Side-chain preferences of a minibinder against a Rickettsia acyltransferase

The target was a sequence from Rickettsia acyl-[acyl-carrier-protein]--UDP-N-acetylglucosamine O-acyltransferase, possibly a single domain: MSNIPKIDDYYYRFLQSILLKTLEQNKAAETYLLQQDFNSALNEIRNVNEQLEEYSSILSLLKVIKTHFSDKKIYN

The starting design was a 72-residue minibinder of three helices: LSLAEVDRLKREDPALLRKIIYILESMEEIKKLEKEILKLAEETEGKDDEAAIREIIRLARERRAVMERAAN

Here is the predicted structure of the unmutated complex.
Amino acid sequence: MSNIPKIDDYYYRFLQSILLKTLEQNKAAETYLLQQDFNSALNEIRNVNEQLEEYSSILSLLKVIKTHFSDKKIYN
Amino acid sequence: LSLAEVDRLKREDPALLRKIIYILESMEEIKKLEKEILKLAEETEGKDDEAAIREIIRLARERRAVMERAAN
Repeated sequence: MSNIPKIDDYYYRFLQSILLKTLEQNKAAETYLLQQDFNSALNEIRNVNEQLEEYSSILSLLKVIKTHFSDKKIYN
Repeated sequence: LSLAEVDRLKREDPALLRKIIYILESMEEIKKLEKEILKLAEETEGKDDEAAIREIIRLARERRAVMERAAN
């Protein structure tokens, strides 16, 4: 199997698309809060985290990266 | 994405690697802010606490700011 160089860019674009969707959900939550619709607001807030949890393996990657580069080279 | 691919990115496209790390760190902060919001909402349930409601709104706006910076 070959790894295409664009796979890395695909991961980045995919992560961006998740954030953009969560941004719209969070804006909806803010609107519901201002309308005093707490149940709808909290549902939208939970929906954001449910979406992030679907990709929990991606989020665990950060812990692995930090452990692998404990000498802080990736930050400078 | 494997450790070998991370090491390759560090050599070949470190700017892309930094962008990926930034998004992942931002996602952790987003989840942390949700915990703070839900904790305060649970503590405020059934109460008419205007200060707590304002704090929940502030936290949601802070969460949005994290999302906006990371999606940039």

The site lay along the target's helices, where a largely hydrophobic surface, including Y12, L15, L19, L23, L33, I45, L62 and I65, was interspersed with polar residues such as N26, E30, R46 and E53. All structures and binding effects described here were predicted by computation, not measured. Each candidate was made by mutating the running best, initially the starting design, and was compared with it.

1. K19->D replaced a lysine in the binder's helix 2 that lay against target Y12. The mutation was predicted to weaken binding greatly and was discarded. No reliable pose emerged. Aspartate probably lacked the reach to cover the aromatic ring, and its charge may have been unwelcome near target D8 and D9.

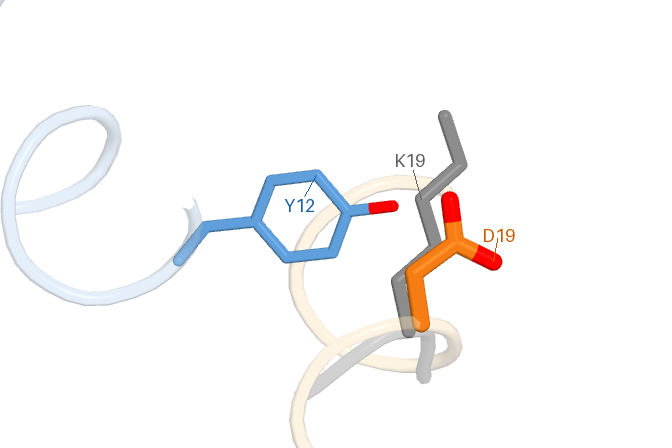
K19->D beside target Y12, with the old side chain in gray, the new one in orange and target residues in blue. Here and below, any dashes link polar atoms that lie close in one sampled model; a bond that most other predictions lack is treated as absent in the text.

2. L24->R altered a helix 2 leucine that touched target I58, L59 and L62. This candidate ranked far lower and was dropped. The complex could not be modelled with confidence, plausibly because burying a charge among aliphatic side chains costs hydration without offering a compensating partner.

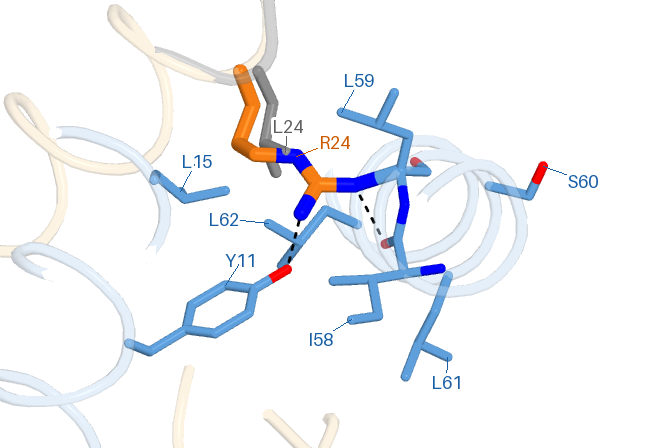
L24->R with target residues including I58, L59 and L62.

3. M67->Q changed a helix 3 methionine in contact with target T22, L23, N26 and V48. It was predicted to strengthen binding, and the candidate became the running best. Glutamine stayed against L23 and formed hydrogen bonds to T22 and N26. An amide of similar length seemed to suit this partly polar patch better than a thioether.

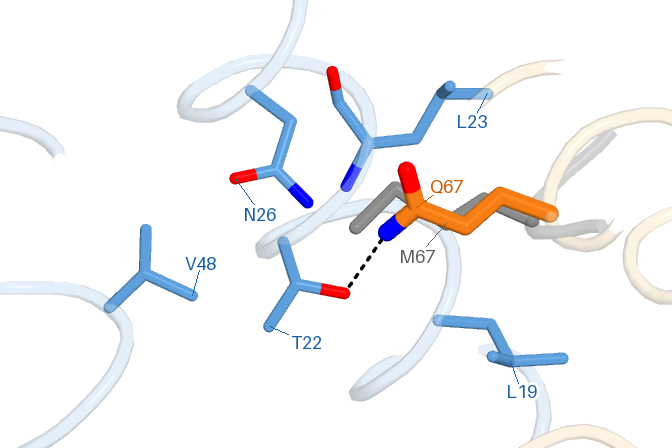
M67->Q with target L19, T22, L23, N26 and V48.

4. K31->E reversed the charge of a helix 2 lysine that formed a salt bridge with target E53 and touched target L59. The mutation was predicted to be tolerated, but with no gain it was not kept. Glutamate retained the L59 contact and lost the bridge, suggesting that this ion pair contributed little.

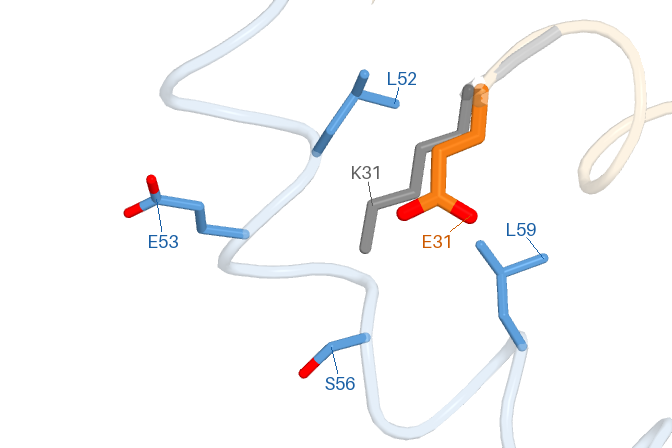
K31->E with target L52, E53, S56 and L59.

5. E45->P fell in the loop after helix 2, where the glutamate rested on target L42 and paired with target R46. The candidate was predicted to bind more weakly and was set aside. Proline made no consistent contact with the target. The missing interactions could account for this, as could proline's restriction of the loop backbone.

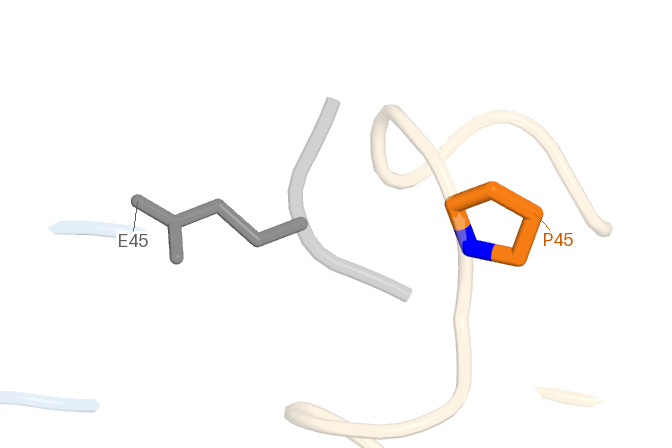
E45->P, with the old binder laid onto the new pose and no target residue close enough to be drawn.

6. R18->H exchanged a helix 2 arginine that had no persistent contact with the target. The ranking was essentially unchanged, and the arginine stayed. Histidine likewise failed to engage the target, so the position appeared peripheral.

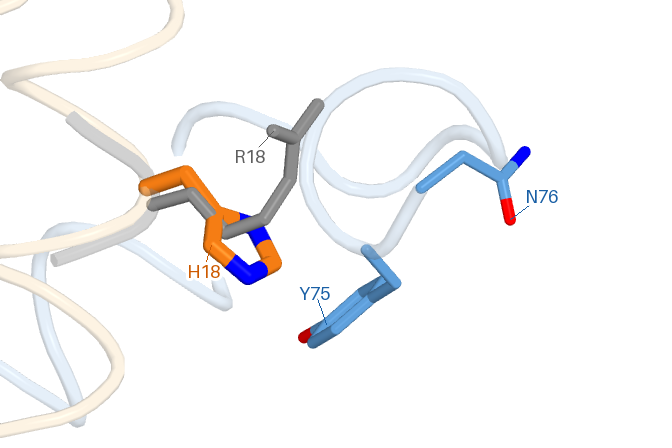
R18->H with target Y75 and N76.

7. L3->Q placed a polar residue in helix 1, where the leucine met target V64 and H68. The predicted effect was neutral, and the mutation was not adopted. Glutamine only grazed V64, which implied that the leucine's contacts were dispensable.

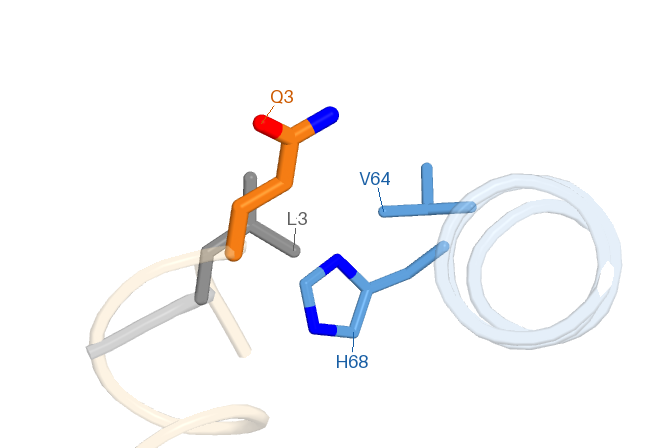
L3->Q with target V64 and H68.

8. L1->V + I23->M combined two mutations. The N-terminal leucine touched target Y11 and L61 and made a backbone hydrogen bond to Y11, while the helix 2 isoleucine lay against target L15, Q16 and L19. The pair brought a predicted gain and became part of the running best. Valine kept a contact with Y11 without the hydrogen bond. Methionine preserved the isoleucine's partners and also reached target Y12. Its longer, flexible chain may have fitted this surface better, but neither mutation was tested alone, so the credit could not be assigned.

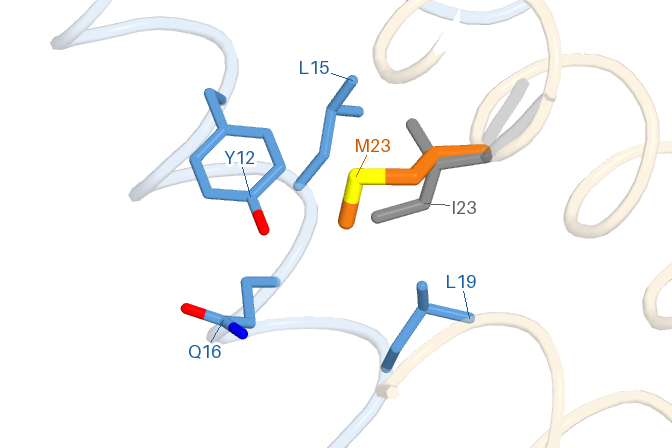
I23->M with target Y12, L15, Q16 and L19.

9. A60->M enlarged a helix 3 alanine that touched target E30. The candidate was predicted to bind more tightly and took over as the running best. Methionine extended across target N26, A29, E30, L33 and I45, apparently filling space that alanine had left empty. The gain came despite the loss of hydrogen bonds from binder Q67 to target T22 and N26, and from binder R63 to N26.

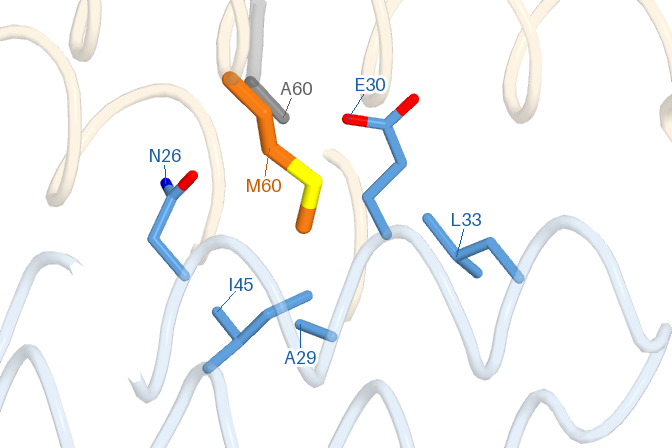
A60->M with target N26, A29, E30, L33 and I45.

10. V6->F introduced an aromatic ring into helix 1, where the valine contacted target I65 and F69. The candidate ranked about level and was not carried forward. Phenylalanine added target L61 to those partners, but binder V1 lost its own contact with L61, so the ring may simply have redistributed the packing.

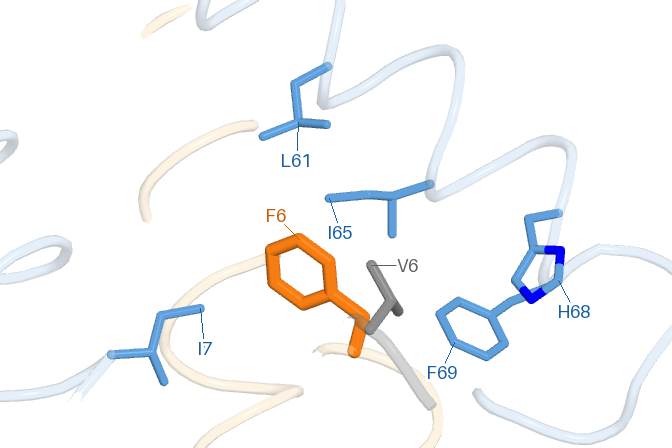
V6->F with target residues including L61, I65 and F69.

11. I20->L substituted an isomer for the helix 2 isoleucine adjoining target Y12. The result was a predicted loss, and isoleucine was retained. Leucine still touched Y12, while contacts elsewhere were both gained and lost. The contacts offered no clear explanation.

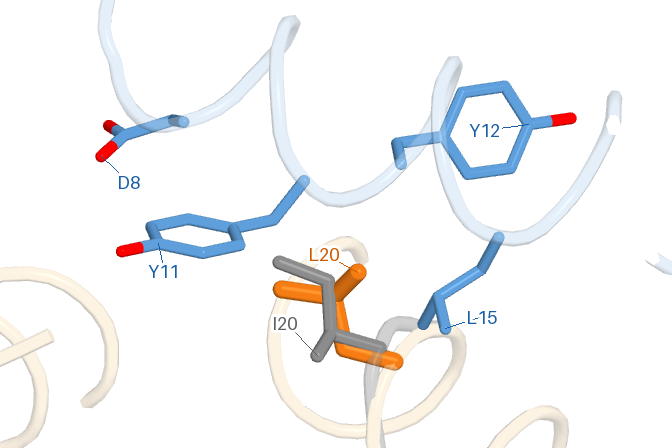
I20->L with target D8, Y11, Y12 and L15.

12. I20->F put a larger residue in place of the same isoleucine beside target Y12. It was predicted to be tolerated without benefit, and the running best stood. The ring left Y12 for target I7, Y11, L15 and L61, while binder L24 and M27 lost contact with L15. New packing may have offset what was displaced. Taken with the leucine result, this suggested that size alone did not govern the position.

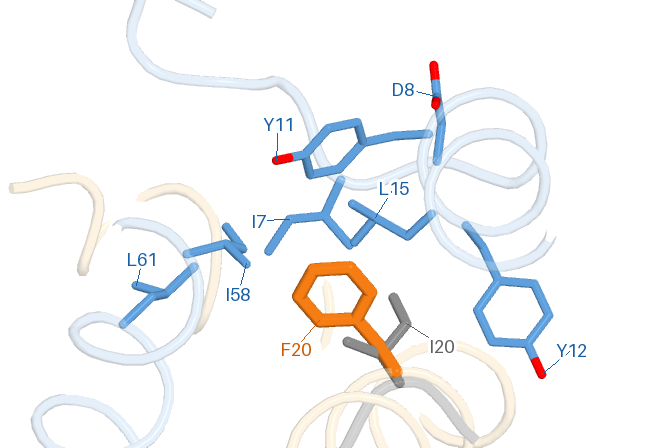
I20->F with target residues including I7, Y11, Y12, L15 and L61.

13. E5->K reversed the charge of a helix 1 glutamate that brushed target I7. Predicted binding hardly changed, so the mutation was not kept. Lysine lay more fully against I7 but formed no salt bridge, and charge seemed to matter little at this edge.

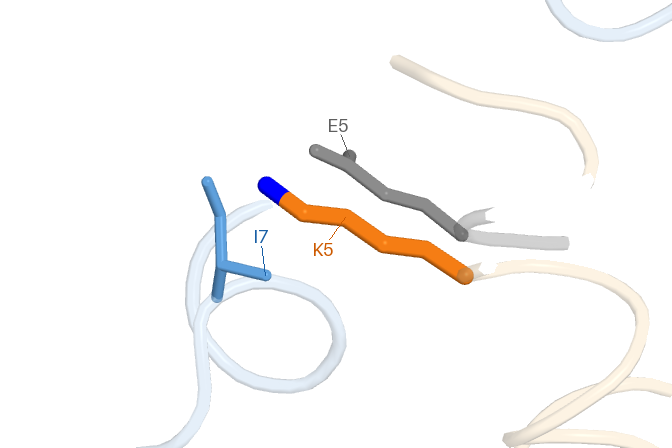
E5->K beside target I7.

14. A41->Q lengthened a helix 2 alanine that lightly touched target F38, L42 and I45. It was predicted to be severely damaging and was rejected. Glutamine pressed against L42, and binder E34 lost its hydrogen bonds to target N26 and N49. A larger, polar side chain probably fitted poorly in this close hydrophobic space and shifted the helix.

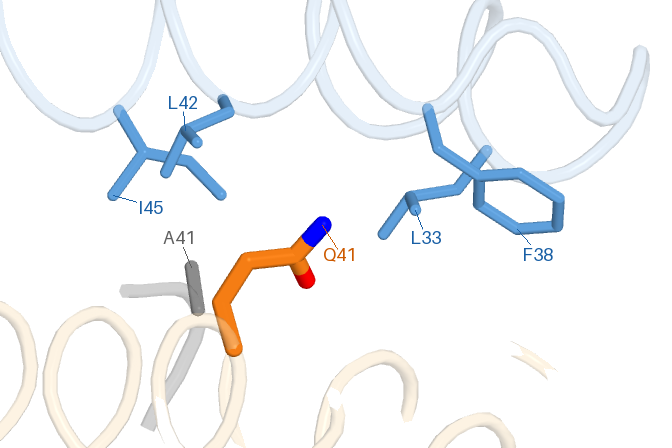
A41->Q with target L33, F38, L42 and I45.

15. L3->S shortened the helix 1 leucine that contacted target V64 and H68. The candidate ranked about the same, and the leucine remained. Serine made only marginal contact with H68. As with glutamine, giving up the hydrophobic contacts here appeared to cost little.

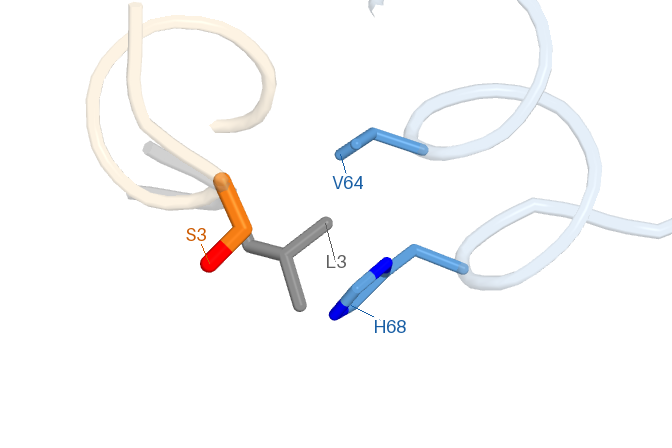
L3->S with target V64 and H68.

16. L3->R + A41->I changed both the leucine against target V64 and H68 and the alanine close to target F38, L42 and I45. The candidate ranked far lower and was discarded. Arginine made no lasting contact, whereas isoleucine met target L33, F38 and L42, and binder E34 again lost its hydrogen bond to target N49. Since position 3 had accepted other polar residues, crowding at binder position 41 was the likelier cause, and would fit the glutamine result there. A contribution from the arginine could not be excluded.

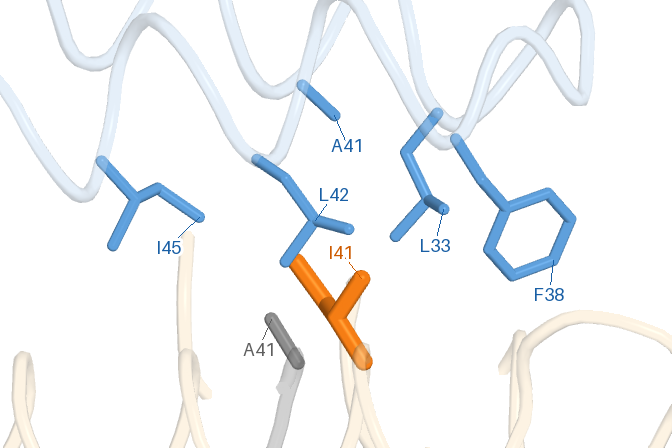
Binder A41->I with target residues including L33, F38, L42 and I45.

17. E5->D + R8->Q altered two helix 1 residues, each in slight contact with target I7. Together they were predicted to be neutral and were not adopted. Neither new side chain engaged the target consistently, in keeping with a minor role for this edge.

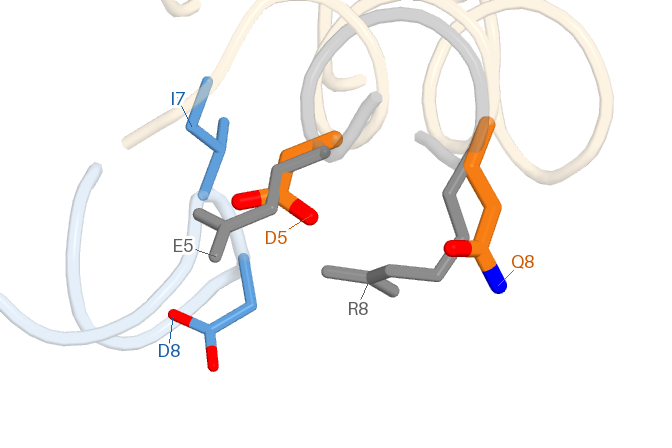
E5->D + R8->Q with target I7 and D8.

The best design overall was candidate 9, which carried L1->V + I23->M + A60->M + M67->Q: VSLAEVDRLKREDPALLRKIIYMLESMEEIKKLEKEILKLAEETEGKDDEAAIREIIRLMRERRAVQERAAN

It ranked far higher than the starting design, and its interface was predicted with confidence. In this model, binder V1 touched target Y11 and L61, and binder Q67 donated a hydrogen bond to the backbone of target L19.

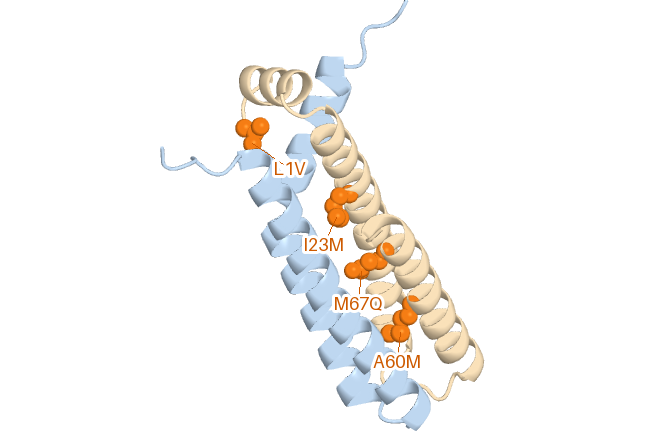
The final complex, with the target in pale blue, the binder in pale orange and side chains that differ from the start as orange spheres.

The predictions favored a binder that covered the target's hydrophobic surface with closely fitted side chains. On helix 2, this meant leucine at 24 against target L15, L61 and L62, lysine at 19 against target Y12, and isoleucine or phenylalanine at 20. Methionine at 23, spanning target Y12 to L19, was favored in combination with valine at 1. On helix 3, the preferred residues were methionine at 60, reaching target L33 and I45, and glutamine at 67, beside the partly polar patch around target T22. Binder position 41 appeared to need a small side chain, and glutamate was preferred at loop position 45, facing target R46. Binder positions 3, 5, 6, 8, 18 and 31 accommodated substitutions without predicted benefit. The changes to avoid, on these predictions, were aspartate at 19, leucine at 20, arginine at 24, added bulk at 41 and proline at 45.